# Side-chain recognition of an H-NS-like C-terminal domain

The target is a DNA-binding protein H-NS-like C-terminal domain-containing protein from Burkholderiales.

Target sequence: MAENYRQIKERIRALEAEAEQLRRQELRQIISDMRRKIRDYGINPDQLFGPDLSDLVRYRHPETGETWNGMGRPPNWIRGKNREQFRVD

Starting binder: MDERALRLLDKARESLEYEDFDAEVVYRAIEIVVLWLDLVSDDPEVARLLREFRPLEAALEAGDTEEFRRRARRLLEAMIDYLLRVARARAAA

A model of the two together, with the target as the first chain:
């Protein structure tokens, strides 16, 4: 049973639409399962979206080796200066 | 769980008291907590918080530090208040 070019192209379009519909359905289920696991296991924000911001080495003093994660009070060695010179991430 | 998120937000709020705060880190702290809330809750209040979060990125990209600080402070206070309210409701159950 031979199909012409137009008939084959229409079948390809139909299959692509069906595949996209299935992809969306499967993605919704995957996301639903992930939400459930996050709630059930008590996964916190920085575990989920790491790295842990409290442990982040974002800045380092080149002479002393002191670090700062960028949160809270800025240390004195970085204040009033271009931060980019201390950036290590 | 909620305690870790509260500590993160509180530290981010403290950062805003300094003129030389790191806006990118404050933005990231807000981002991960609001996205986490959106994942774990269907509460309409979380949807409102997420909508208030969106213009914060524009303020960061524009380099408008005082606009960023103003929006970030308001949003952090709302998020902290929300998490404390949820924690009280959970303890009362």

All structures and binding effects described here are computed predictions, not laboratory measurements.

## The loop and the second helix

The first variant combines K11R, D22P and R28E, and is a far poorer predicted binder than the starting design. It has no reliable pose, so only the old contacts can be read. Binder K11 lies against target M71 and G72, D22 pairs with target R58 and hydrogen-bonds to Y59, and R28 bonds to the target's F49 backbone. Proline cannot reproduce the aspartate's polar contacts, nor glutamate the arginine's hydrogen bond, so either could be responsible.

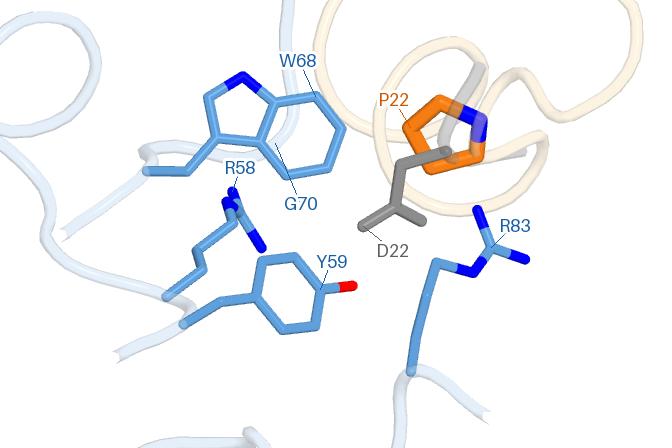
Binder D22P near target R58, Y59 and R83, with the old side chain gray, the new one orange and target residues blue. Each close-up shows one of several predicted models, with close polar atoms joined by dashes; the text goes by what most predictions agree on, which may be fewer bonds.

With M1S, L8M and D20E, predicted affinity is much higher. At the binder's N-terminus, M1 merely rests on target G42, whereas S1 hydrogen-bonds to I43 and N44. Binder position 8 shifts from target L53 and M71 to P45 and D46. In the loop after the first helix, E20 gives up the salt bridge to target R83 but keeps the one to R79, and reaches I78 and the G80 backbone. Added reach and terminal hydrogen bonds may both contribute. All three mutations enter the working design.

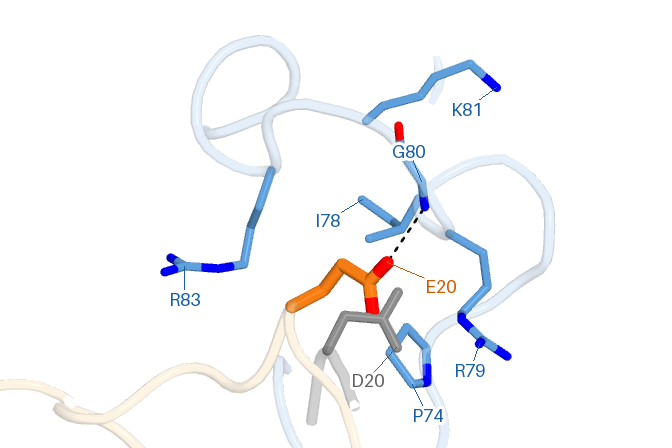
Binder D20E beside target P74, I78, R79, G80 and R83.

K11M, E24D and V25L together rank far worse than the working design, and no dependable pose emerges. Binder E24, in the second helix, normally bridges target R58 and R87, while V25 fits against R58, G70 and M71. Aspartate may be too short and leucine too bulky, though the charge lost at binder position 11 could also matter.

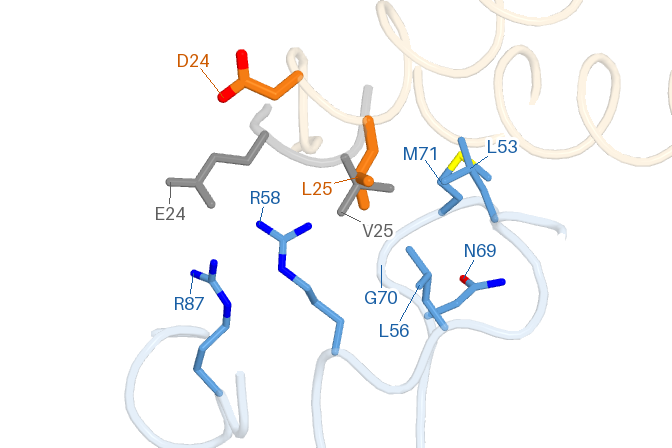
Binder V25L and E24D near target R58, G70, M71 and R87.

Pairing V25Y with S41G is expected to hurt badly. The model cannot place this binder with confidence. Its S41 only grazes target R35 in the working design, so suspicion falls mainly on the tyrosine, whose ring may not fit where valine meets target G70 and M71.

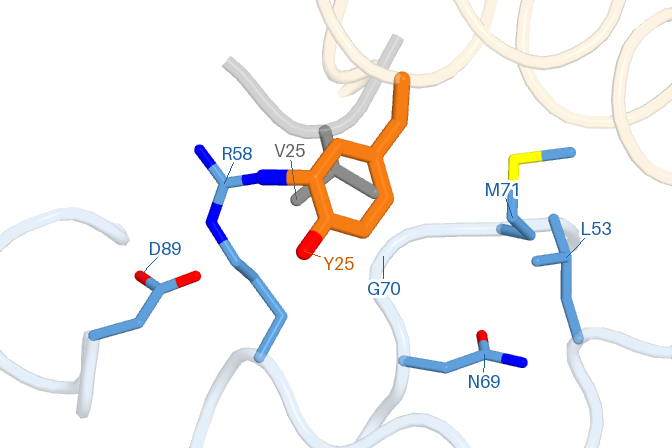
Binder V25Y beside target R58, G70 and M71.

## The first helix and its flanks

The S1I and A12G variant has much lower predicted affinity. Binder I1 hardly meets target G42, I43 and N44, and the hydrogen bonds of S1 disappear, as does the packing of binder M8 and I32 on target D46. Position 12 only brushes target M71 either way, but glycine may weaken the binder's first helix.

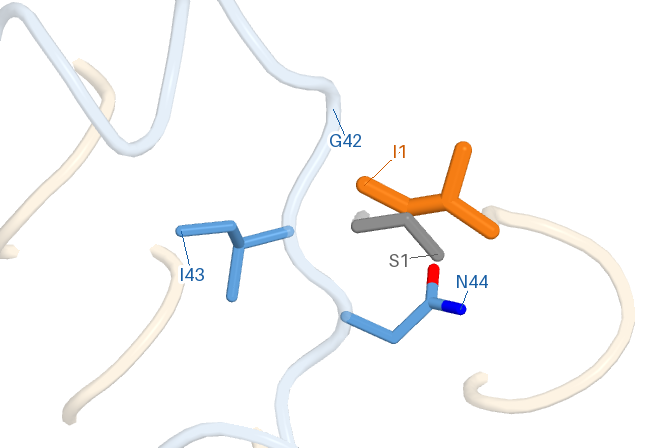
Binder S1I near target G42, I43 and N44.

R4F, Y18W and I32S make a poorer predicted binder. Binder F4 still lies on target N44 and P45 but cannot form arginine's salt bridges to D46 and D52. Binder S32 retains only target P45 from the broad patch that isoleucine covers, which extends to F49 and L53. W18 keeps the tyrosine's partners, although nearby E20 loses its bridge to target R79. Lost charge pairing and lost packing are both plausible costs.

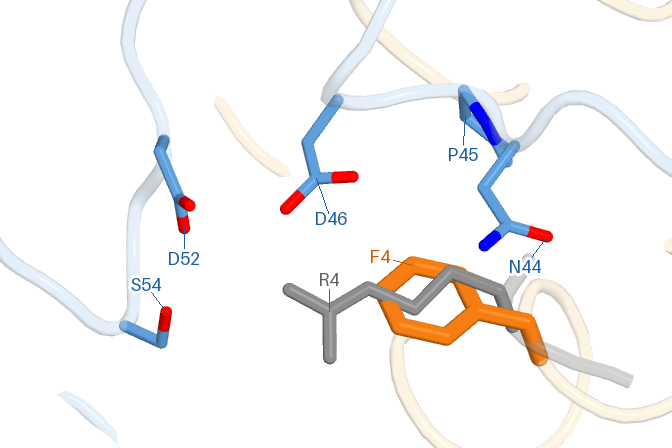
Binder R4F among target N44, P45, D46 and D52.

Combining R4E and L39N is predicted to be severely damaging, and leaves the pose uncertain. Glutamate at binder position 4 would face the acidic target residues D46 and D52, probably turning attraction into repulsion. At the end of the binder's second helix, asparagine also replaces a leucine that covers nonpolar target I38 and F49.

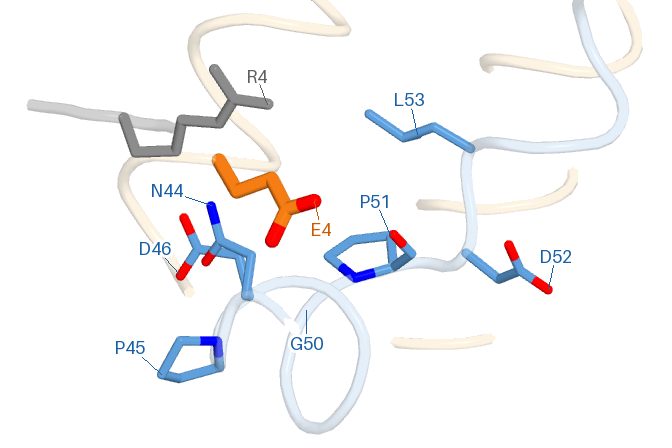
Binder R4E near target D46 and D52.

The variant carrying S15G and E20L ranks much worse. Binder G15 lacks the hydroxyl that bonds to the target's G72 backbone. L20 still contacts target P74 and I78, but the salt bridge to R79 and the hydrogen bonds to G80 and R83 are gone. Packing alone seems insufficient here, although the two mutations cannot be separated.

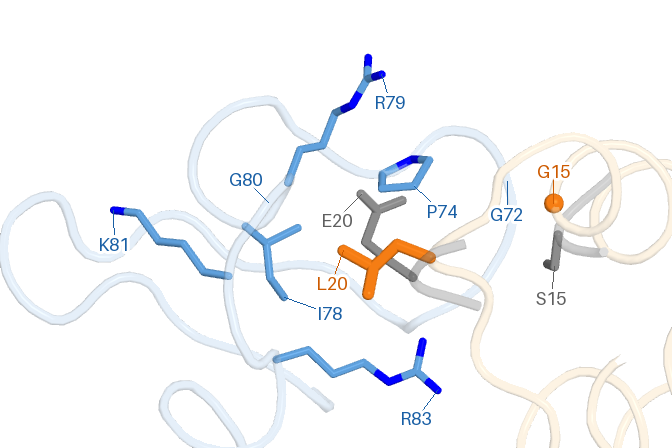
Binder E20L and S15G near target G72, P74, R79, G80 and R83.

## The surfaces around target F49 and R58

Predicted affinity is far lower with S1E, E24D and I32F, and no trustworthy complex results. Binder E1 replaces the serine that bonds to target N44, and D24 shortens the reach toward target R58 and R87. Binder I32 sits against target P45, D46, F49, G50 and L53, where a rigid ring may be hard to accommodate.

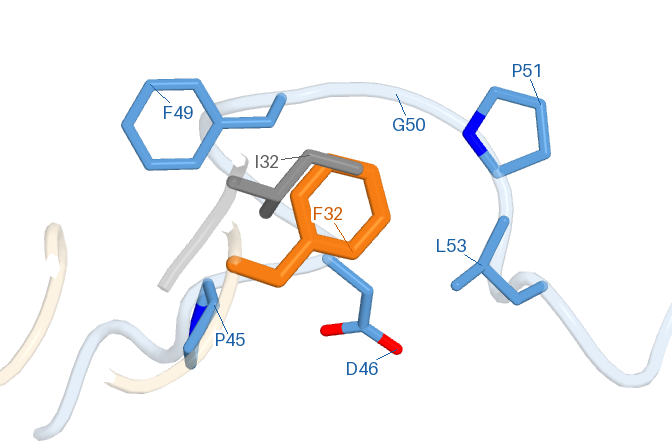
Binder I32F beside target P45, F49, G50 and L53.

Y18Q with I32F likewise gives a much poorer predicted binder with no settled pose. Glutamine removes the binder ring that rests on target R73, P74 and R79. The recurrence of F32 strengthens the suspicion of crowding, but it is never tested alone.

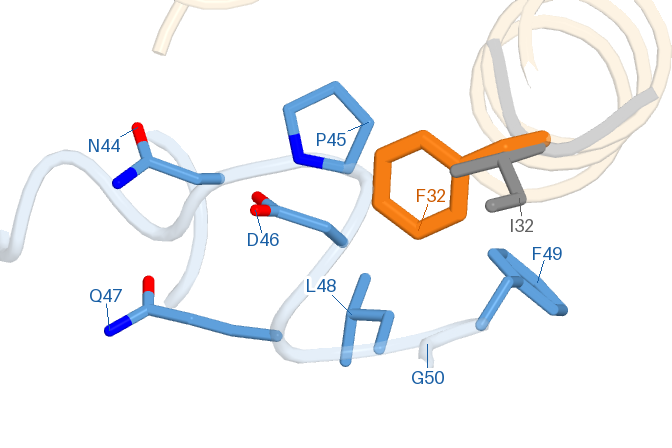
Binder I32F, laid onto the earlier design's pose, near target P45, D46 and F49.

L35D and R90E are predicted to be advantageous. In the second helix, binder D35 touches target F49 just as leucine does, while position 90, in the fourth helix, has no lasting contact with the target in either form. Binder V25 and V33 lose their packing on target G70 and P45, respectively. The contacts do not explain the gain; a more negative binder may suit the target's many arginines, but that is conjecture. Both mutations join the working design.

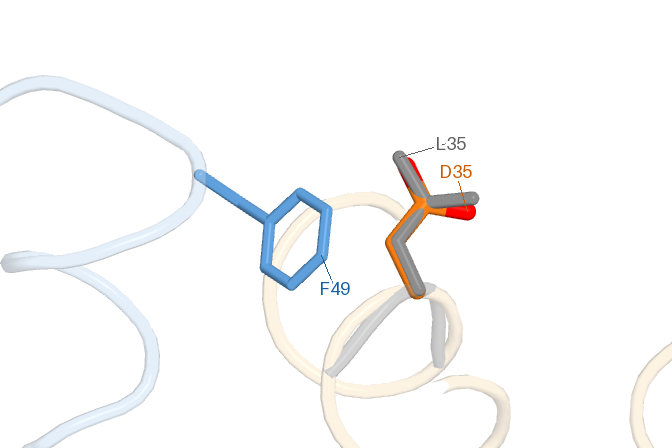
Binder L35D beside target F49.

Against this updated working design, D22E with E24Q ranks far worse. Binder E22 keeps its links to target R58 and Y59 and even adds a salt bridge to R83. Neutral Q24, however, loses the bridges to target R58 and R87, and binder F21 loses its backbone bond to R83. The missing charge may outweigh the new pairing, or the longer E22 may displace the loop.

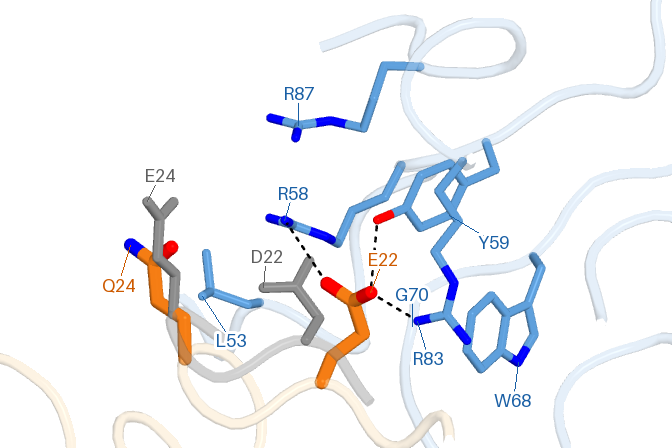
Binder D22E and E24Q near target R58, Y59, R83 and R87.

## The region around target P45

A5S and L60Y are expected to hurt considerably. Binder A5 packs on target P45, which S5 scarcely reaches, and position 60 in the third helix stays out of steady contact. Binder S1 loses hydrogen bonds to target I43 and N44, while M8 gains contact with L53 and M71. The first helix appears to shift, perhaps because a hydroxyl suits the proline ring less well than a methyl does.

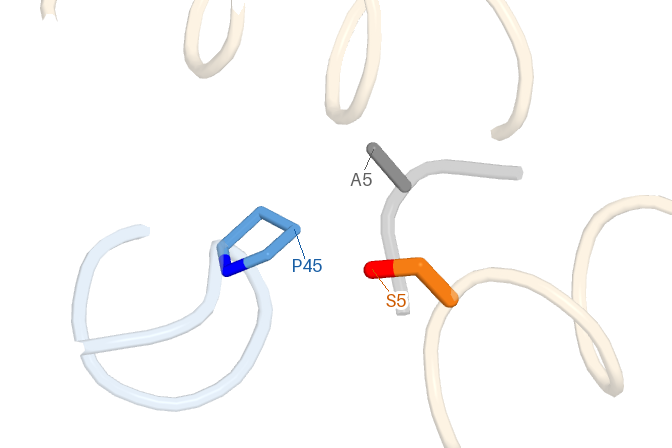
Binder A5S beside target P45.

When A5S is paired with W36Y, predicted affinity is again much lower. Binder W36, in the second helix, covers target P45 and F49, but Y36 meets Q47 instead, and S5 only skims P51. Binder S1 loses its hydrogen bonds to target I43 and N44, suggesting that this whole target segment sits differently.

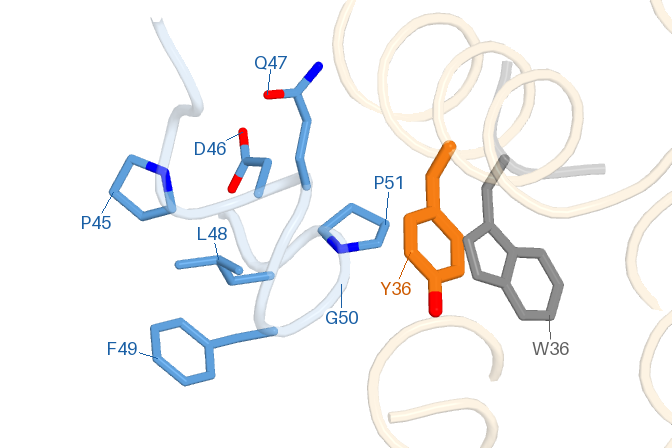
Binder W36Y near target P45, Q47 and F49.

W36Y with R74A is also predicted to be highly damaging. Binder position 74, in the fourth helix, makes no persistent target contact before or after. Y36 leaves target P45 and F49 for P51, and the S1 hydrogen bonds vanish again. The smaller ring is the likelier cause, though R74A could act through the binder's fold.

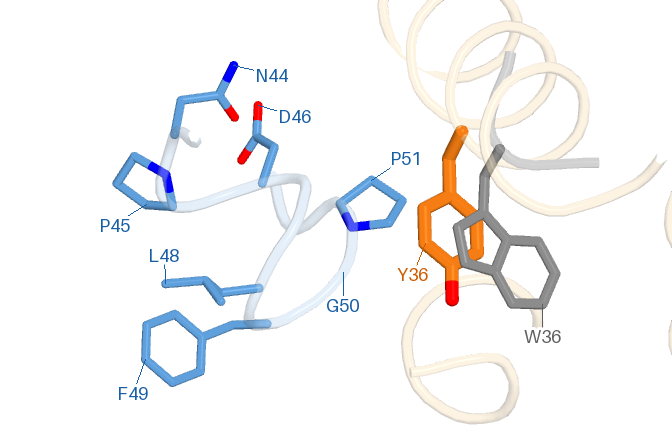
Binder W36Y near target P45, F49 and P51.

S1L, R28E and V33R produce a far poorer predicted binder. The pose moves: binder E28 trades target F49 and L53 for a salt bridge with R58, and R33 reaches target G50 and P51. Meanwhile, binder L1 loses steady contact, and R4 parts from target N44, P45 and D46. The new polar contacts apparently fail to repay those losses.

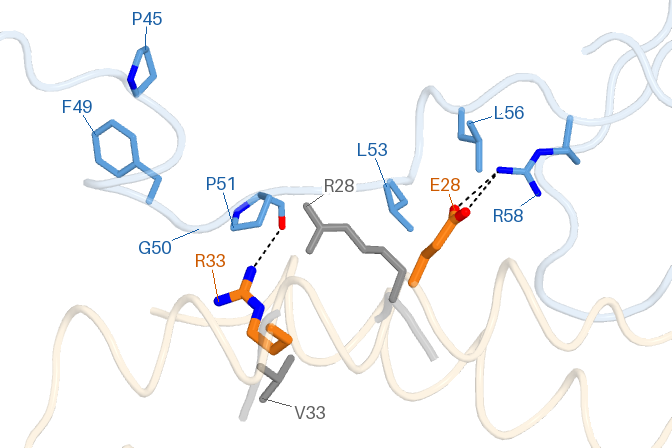
Binder R28E and V33R near target F49, G50, P51 and R58.

The combination of W36Y and A89R ranks much worse. Binder position 89 has no stable target contact as either residue. Y36 now rests on target G50, and S1 once more loses its bonds to I43 and N44. Tyrosine finds a different partner in each variant, which suggests that the larger tryptophan holds the target's P45 and F49 segment in place.

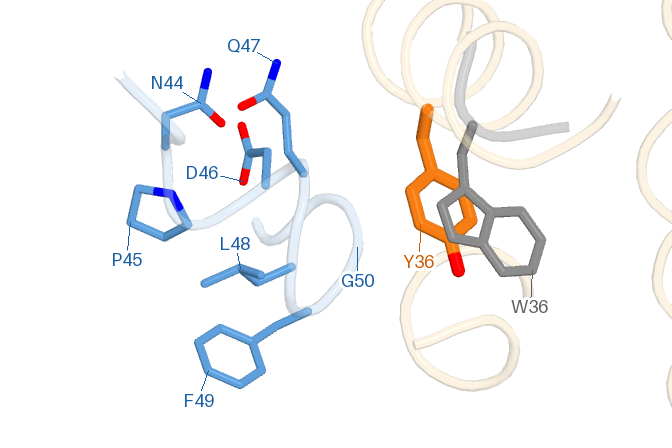
Binder W36Y near target P45, F49 and G50.

## What the target asks of a binder

The best design carries M1S, L8M, D20E, L35D and R90E. It ranks far better than the start, and its interface is predicted with confidence.

Final sequence: SDERALRMLDKARESLEYEEFDAEVVYRAIEIVVDWLDLVSDDPEVARLLREFRPLEAALEAGDTEEFRRRARRLLEAMIDYLLRVARAEAAA

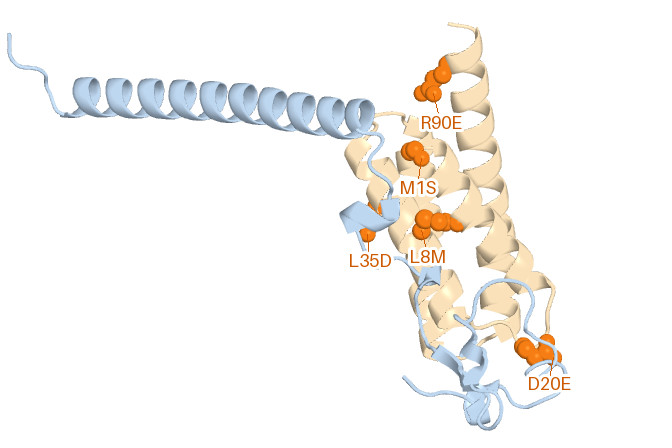
The whole final complex, with the target pale blue, the binder pale orange and side chains that differ from the start as orange spheres.

Because every variant changes several residues, preferences at single positions remain inferences. Around target I43, N44, D46 and D52, the predictions favor a small hydrogen-bonding serine at binder position 1 and a positive arginine at 4. The neighboring surface from target I38 through P45 and F49 to L53 suits nonpolar side chains of the right size: binder A5, M8, I32, W36 and L39, with R28 bonding to the target backbone.

Across the interface, target R58, R79, R83 and R87 favor acids of particular lengths, namely binder E20, D22 and E24. Nearby, the target stretch from M71 to P74 takes a compact binder V25, a hydroxyl at S15 and an aromatic ring at 18. D35 and E90 are favored as a pair, for no clear structural reason.

The predictions argue against replacing the binder's S1 or R4, neutralizing its acidic cluster, enlarging V25 or I32, making A5 polar, shrinking W36, or putting glycine in the first helix. They also disfavor new salt bridges gained at the expense of established contacts.